A phenylalanine flanked by lysine and arginine side chains marks one edge of this site on SigW, an ECF RNA polymerase sigma factor from Planctomycetota. The design was an 86-residue minibinder. Every structure and every effect on binding described here was computed, and none was measured.

Target sequence: MTQVSEREIISQIKKGNQAALGSLLKSQQTRLFNVCLRMVGNRDDAAEVTQETFLKVIANISKYRGDAKLTTWMTRIAINQSISFLRKRKYRLVVSLDEPRGTSGGGSGYDDQATALRAQIADDREPGPELSVEKKEMLGKLQEAMGDLEEEFRAILILRDIEQMEYKQIADVLHLPQGTVKSRLFRARLALREAMQKRCSDEKSDRGAMSGAAGQGEVQHD

Starting binder: SESKKRIKRIKEDAKDLAESLSGKSAEEQAEALEEWISKLAKMIKKYLKSDDDEDDEDDEEDLALFIFALVMMMAAVEALERIAAQ

In silico complex, binder last:
Amino acid sequence: MTQVSEREIISQIKKGNQAALGSLLKSQQTRLFNVCLRMVGNRDDAAEVTQETFLKVIANISKYRGDAKLTTWMTRIAINQSISFLRKRKYRLVVSLDEPRGTSGGGSGYDDQATALRAQIADDREPGPELSVEKKEMLGKLQEAMGDLEEEFRAILILRDIEQMEYKQIADVLHLPQGTVKSRLFRARLALREAMQKRCSDEKSDRGAMSGAAGQGEVQHD
Amino acid sequence: SESKKRIKRIKEDAKDLAESLSGKSAEEQAEALEEWISKLAKMIKKYLKSDDDEDDEDDEEDLALFIFALVMMMAAVEALERIAAQ
Repeated sequence: MTQVSEREIISQIKKGNQAALGSLLKSQQTRLFNVCLRMVGNRDDAAEVTQETFLKVIANISKYRGDAKLTTWMTRIAINQSISFLRKRKYRLVVSLDEPRGTSGGGSGYDDQATALRAQIADDREPGPELSVEKKEMLGKLQEAMGDLEEEFRAILILRDIEQMEYKQIADVLHLPQGTVKSRLFRARLALREAMQKRCSDEKSDRGAMSGAAGQGEVQHD
Repeated sequence: SESKKRIKRIKEDAKDLAESLSGKSAEEQAEALEEWISKLAKMIKKYLKSDDDEDDEDDEEDLALFIFALVMMMAAVEALERIAAQ
């Protein structure tokens, strides 16, 4: 049923129906933006990569042959664009630094700064609905832990655990032997757990800084 | 296995929660989601603090459960934020 609808949409796009193309891109915009955001770690970079992804979809949709679902094909483009972006960003950081600091996925620091600024403004004006501070911190630590991972581990986690892509399709997207997907996924999941364990071990220091220890928002755990 | 059974129960509980929300006010929906998020967060913290045998086959299933709980909590928080924005 969905596959029949997908073939009709693609047929209209190949005939030059730009409204059909626009509807397809609109229907996928939020999902693909979130894929890119989880890969690159901040909204400005994610918006850039998402736009590049759409340009690649537009340029290559006539070559789409239906070997995979259309959404899988578009997700492959988004992941490839995200990895390319990350590698360019990593190269500039390594080449331009006076001192390597081991920063990876600078989006974690960006999220913390944005969160602190918004909390300051909101506290003056609005008693808004509150997700507990503890739960917001857990989500922030997940984002930071994802940023600690190699991009290949990050990608396979997103593809399997968030996008629920089948192993065969993941192998195609990541150019892996199909028998390698399970072992790579296990290692990626272990790396995420370890990164989460490290950041949640620091939870008491973060809470102490927020709840009355000296120095708010500048916790240096050691 | 125990972790696969827990994943199945979490899936069923999430489906039951989603069905129950359609008859509730926005305030009641938010409260139900907050309780669900708290349950998932406790499970996540328990797995993060456990001293597991690193080479055990059960570690694969425990990791799968841990990752699934994280993803479910993320989805539930997103749903709560949508309700709060209304």

At the start, the binder's helix 2 ran along target E134, K135 and M138 and reached M196, Q197 and C200. Helix 3 stretched from that phenylalanine, F186, past target D161 and I162 to R38. Each round was built on the current lead and compared with it.

Round 1 tried F66Y and A84M, which were predicted to weaken binding greatly. Binder F66 had rested against target R193 and M196, while A84 only grazed P129. The variant could not be placed reliably on the target, so an awkwardly buried tyrosine hydroxyl is only a guess. The starting design remained the lead.

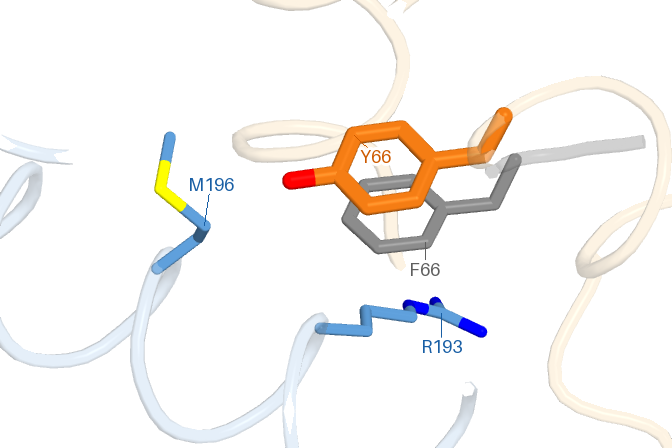
F66Y near target R193 and M196, with the old side chain gray, the new one orange and target residues blue. Here and below, any dashes link polar atoms that lie close in one sampled model; the text counts only contacts that most of the models share.

In round 2, E34K with A75H was predicted to bind better and became the current lead. Binder E34 had brushed target E130 and K135, whereas K34 had no persistent partner. H75 made light contact with target I162, which alanine had not, and binder S38 lost its hydrogen bond to K135. Removing a negative charge near E130 may have helped, but these contacts explain little.

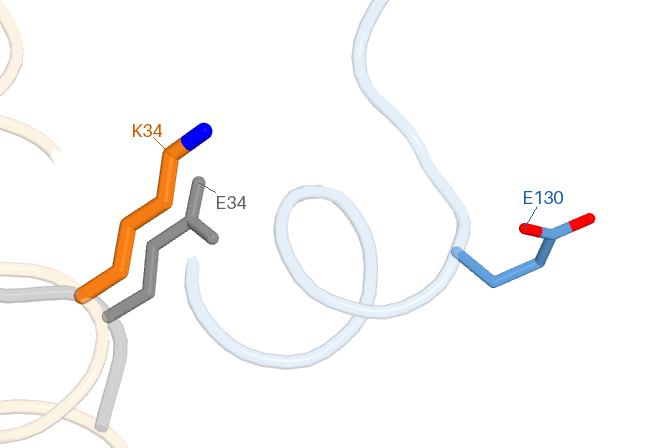
E34K beside target E130.

E78L and E81Q, in round 3, were predicted to be harmless but no improvement, and were not kept. Binder position 78 traded a salt bridge with target R38 for a faint touch, while Q81 found target P127 in a shifted pose. Either the bridge was worth little or the new contact offset it.

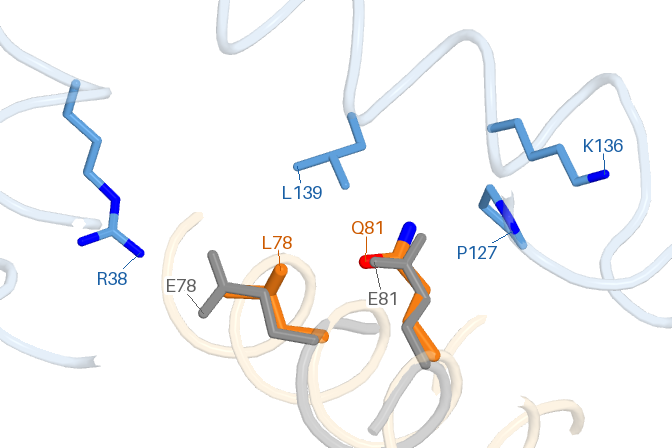
E81Q and E78L with target R38, P127, K136 and L139.

Round 4 paired E60I with I67Q, giving what was expected to be a much weaker binder. Binder E60 had formed a salt bridge with target K182 and leaned on F186, and I67 had lain against D161, R189 and L192. In a different pose, I60 met F186, R189, L190 and R193, while Q67 moved to L142. A polar amide may fit poorly where isoleucine had covered nonpolar surface, though neither substitution was tested alone.

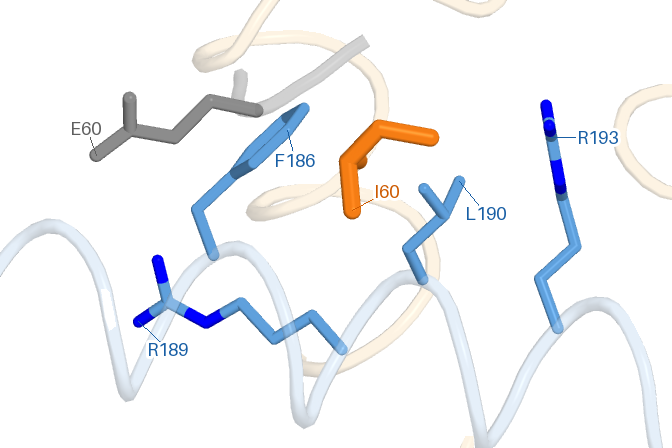
E60I with target F186, R189, L190 and R193, the old binder overlaid on the new pose.

I37L and K45E came in round 5 and left predicted binding about the same, so the lead stayed. Binder L37 lay against target K135 just as isoleucine had. The charge reversal at 45 removed the salt bridge to target E134 and most of the contact with M138, but the pose adjusted and binder M73 reached L142. That bridge seemed dispensable here.

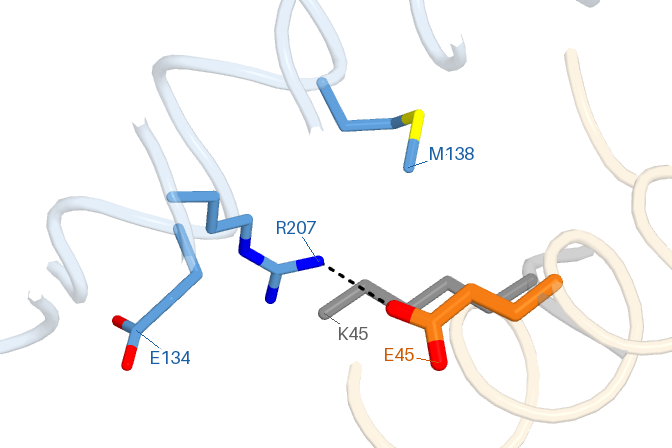
K45E with target E134, M138 and R207.

Round 6, L48K plus E60P, was also predicted to be neutral and was set aside. Binder L48 had nestled against target M196, Q197 and C200, but lysine only skimmed the latter two. P60 kept F186 without the K182 bridge. As the pose shifted, binder Y47 left target R193 and K45 left M138, while I37 gained L131. Binder D58 formed a possibly compensating salt bridge to R193, although K49 brought a like charge close to it.

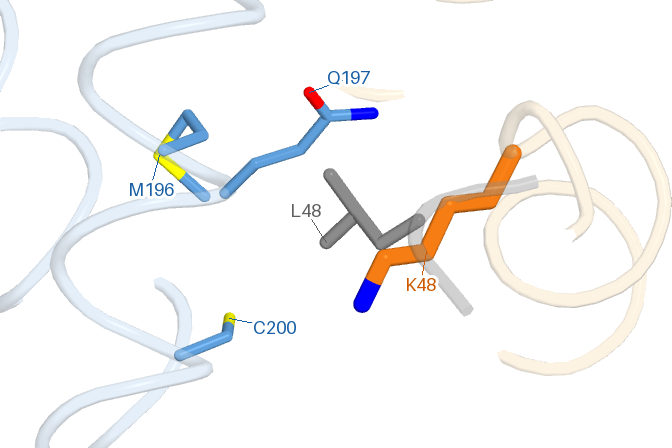
L48K with target M196, Q197 and C200.

For round 7, L63H and E81H were predicted to destabilize the complex severely. Binder L63 had sat among target F186, R189, L190 and R193, and histidine lost R189 in a shifted pose. H81 merely brushed target G128, where glutamate had had no regular partner. Leucine probably suited the phenyl ring and the arginines' hydrocarbon stems better than a polar imidazole, though H81 may share the blame.

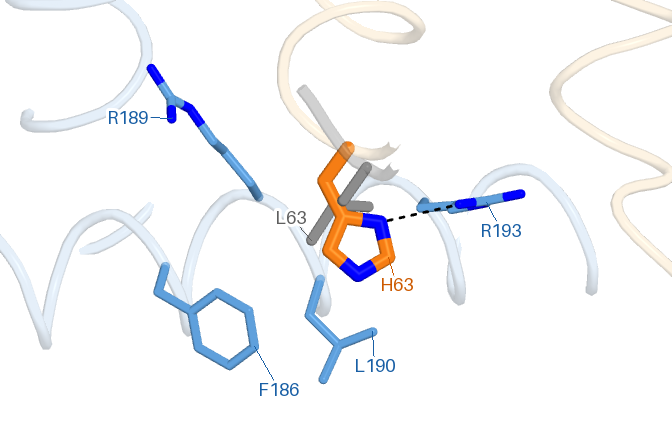
L63H with target F186, R189, L190 and R193.

The round 8 variant, L48H with E60Y, was predicted to bind far worse. Binder H48 kept only target Q197, and Y60 touched F186 without bridging to K182. The pose moved, and again binder Y47 left R193 and K45 left M138. Round 6 had tolerated similar losses, so perhaps the rigid rings were harder to accommodate, or the D58 bridge gained then was missed.

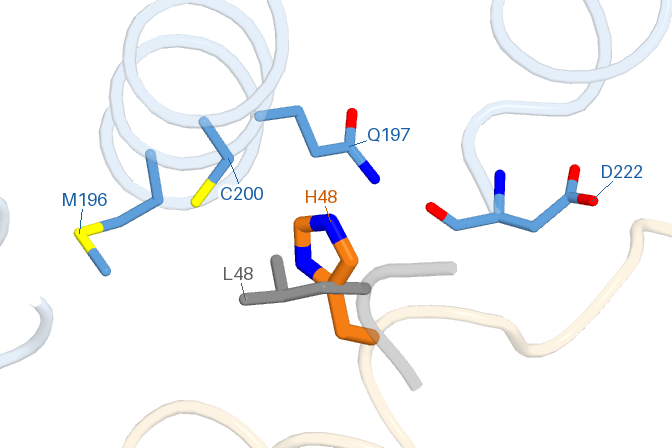
L48H with target M196, Q197, C200 and D222.

Round 9 introduced A41I and V71S, which were predicted to strengthen binding and were carried forward. Binder A41 had scarcely reached target K135, whereas isoleucine packed against K135 and M138, plausibly filling a gap. V71 had rested on target D161 and I162, and serine instead hydrogen-bonded to the D161 backbone. The pose shifted, with binder K34 bonding to the E130 backbone, S38 regaining K135 and L70 reaching L192, while Y47 gave up R193 and M74 gave up L139.

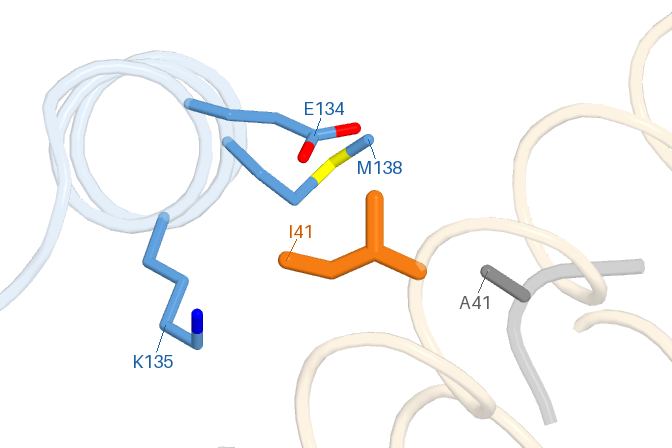
A41I with target E134, K135 and M138.

S50Y and D55W, both in a binder loop, made up round 10 and were predicted to be very harmful. S50 had been free of lasting contacts, and D55 had only flickered against the target's tail, Q216 to Q220. Now W55 lay on target R193 and Y50 grazed R193 and Q197. The binder adopted a different pose, suggesting that the added aromatic contacts came at the expense of the existing fit.

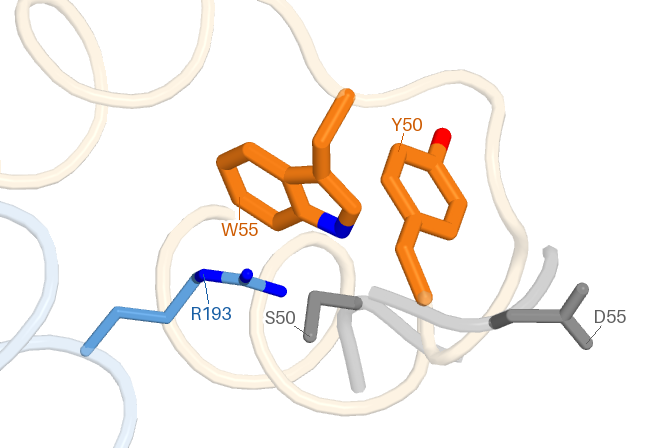
D55W and S50Y near target R193, the old binder overlaid on the new pose.

In round 11, E57L with E81L was expected to be neither a stronger nor a weaker binder, and was dropped. Binder position 57 had no stable partner either way. E81 by now hydrogen-bonded to target N34 and touched P129, and leucine kept only P129. A shift also separated binder M74 from R38, H75 from I162 and E78 from N34, at little apparent cost.

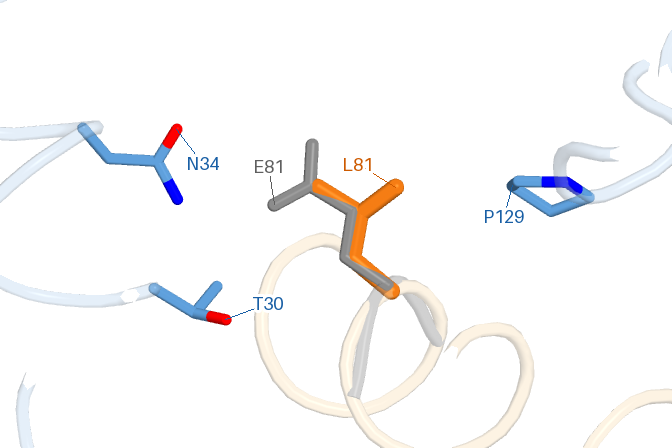
E81L with target T30, N34 and P129.

Round 12 brought I67M and M74L, predicted to stabilize the complex, and they joined the current lead. Binder I67 had been touching target D161 and R189, and the longer, flexible methionine added L157 and L192. L74 kept methionine's partners, target R38, L142 and I162. Binder E78 gained T30 and R31, while D59 lost a bridge to R193, L70 lost L192 and M73 lost L139. Deeper reach at 67 is an appealing explanation, but the two substitutions cannot be separated.

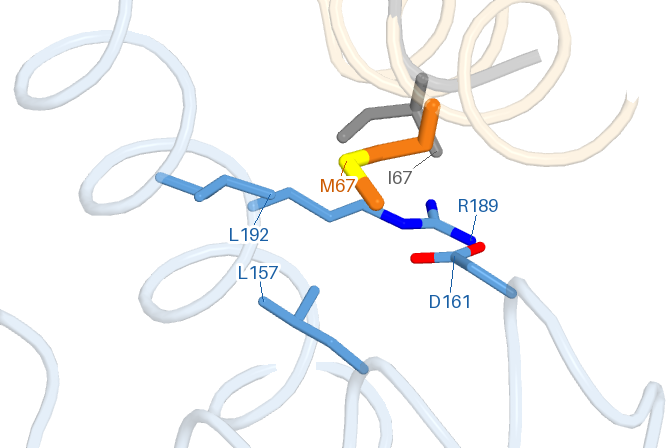
I67M with target L157, D161, R189 and L192.

With I41M and S71N in round 13, the design was predicted to bind much worse. Both binder positions kept their partners: target E134, K135 and M138 for 41, and the D161 backbone for 71. Elsewhere, binder K34 and H75 lost their hydrogen bonds to the E130 and I162 backbones, and L74 lost R38. The longer side chains may have nudged their neighbors away, though the contacts leave the size of the drop unexplained.

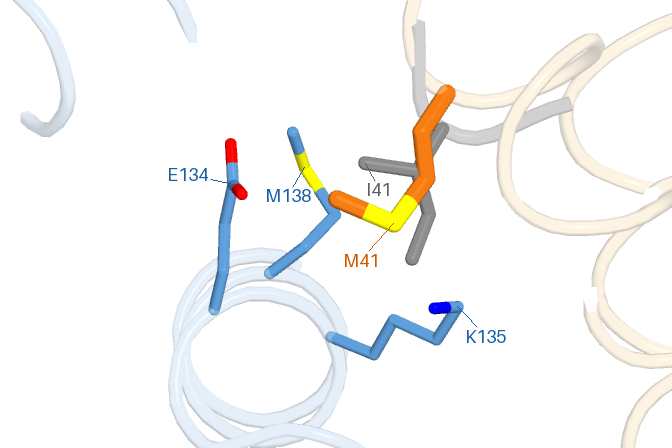
I41M with target E134, K135 and M138.

L74G and E81D, in round 14, were predicted to weaken binding sharply. Binder L74 had covered target R38, L142 and I162, and E81 had engaged T30, N34 and P129. Neither replacement held a lasting contact, and binder I41, M67 and E78 lost E134, L157 and T30, respectively. Glycine probably left a cavity and loosened the helix, while aspartate may have been too short.

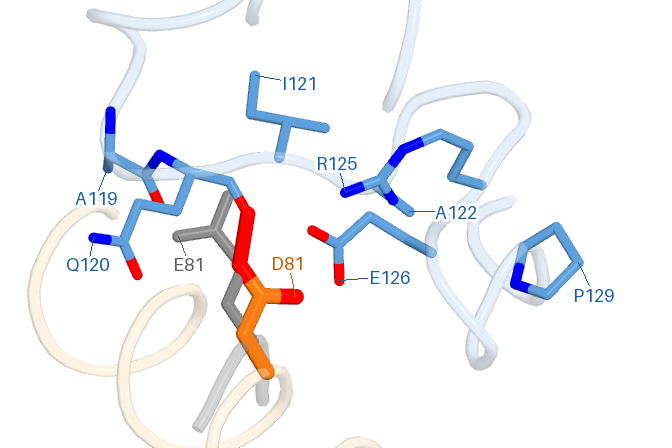
E81D with target A119, Q120, I121, A122, R125, E126 and P129.

Round 15 combined L48D and L74M, for an expected much weaker binder. Binder D48 kept the backbone hydrogen bond to target Q197 but lost its packing against M196, Q197 and C200. M74 held R38 and L142 without I162. Binder M67 lost L157, and E78 exchanged T30 and R31 for a bridge to R38. Since earlier leads had carried M74, a short, charged side chain beside sulfur-rich, nonpolar surface is the likelier cause.

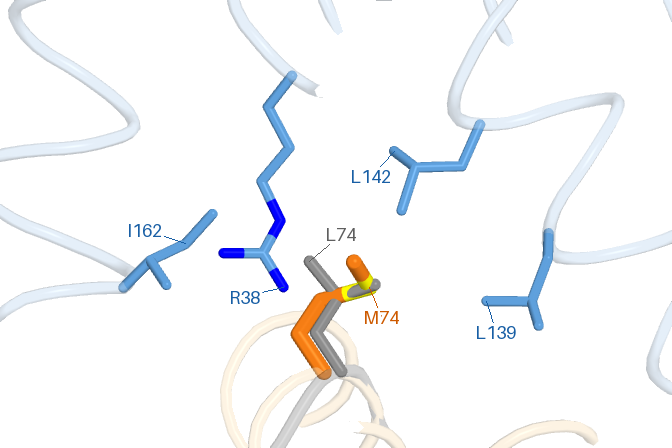
L74M with target R38, L139, L142 and I162.

The best design overall came from round 12 and carried E34K, A41I, I67M, V71S, M74L and A75H. It was predicted to bind far better than the start, with a confidently modelled interface.

Final binder: SESKKRIKRIKEDAKDLAESLSGKSAEEQAEALKEWISKLIKMIKKYLKSDDDEDDEDDEEDLALFMFALSMMLHAVEALERIAAQ

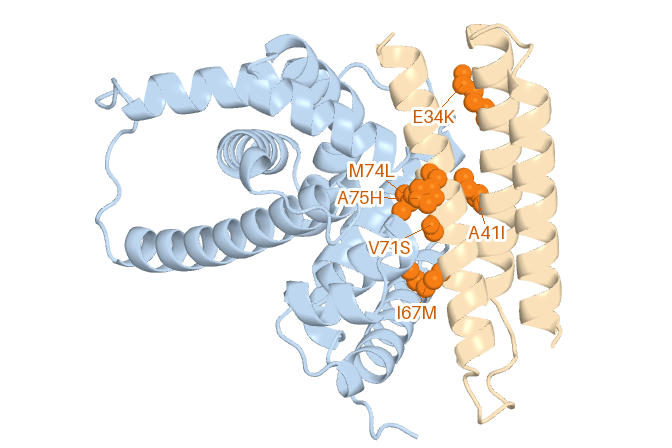
The final complex, target pale blue and binder pale orange, with side chains that differ from the start as orange spheres.

The predictions favor a nonpolar face on binder helix 3: leucine at 63 against target F186 and L190, phenylalanine at 66 by M196, methionine at 67 reaching L157 and L192, and leucine at 74 on L142 and I162. On helix 2, they favor isoleucine at 41 against target K135 and M138, and leucine at 48 by M196 and C200, although lysine was tolerated there. Polar residues appear useful where they meet target backbone, as with binder K34 at E130, a small serine at 71 by D161, and H75 at I162. The salt bridges from binder 45, 60 and 78 could each be lost without a net predicted cost.

The predictions argue against more polar replacements at binder 63, 66 and 67, histidine or aspartate at 48, glycine at 74, longer side chains at 41 and 71, and bulky aromatics in the loop. Every substitution was tested as part of a pair, so these preferences for single positions remain inferences.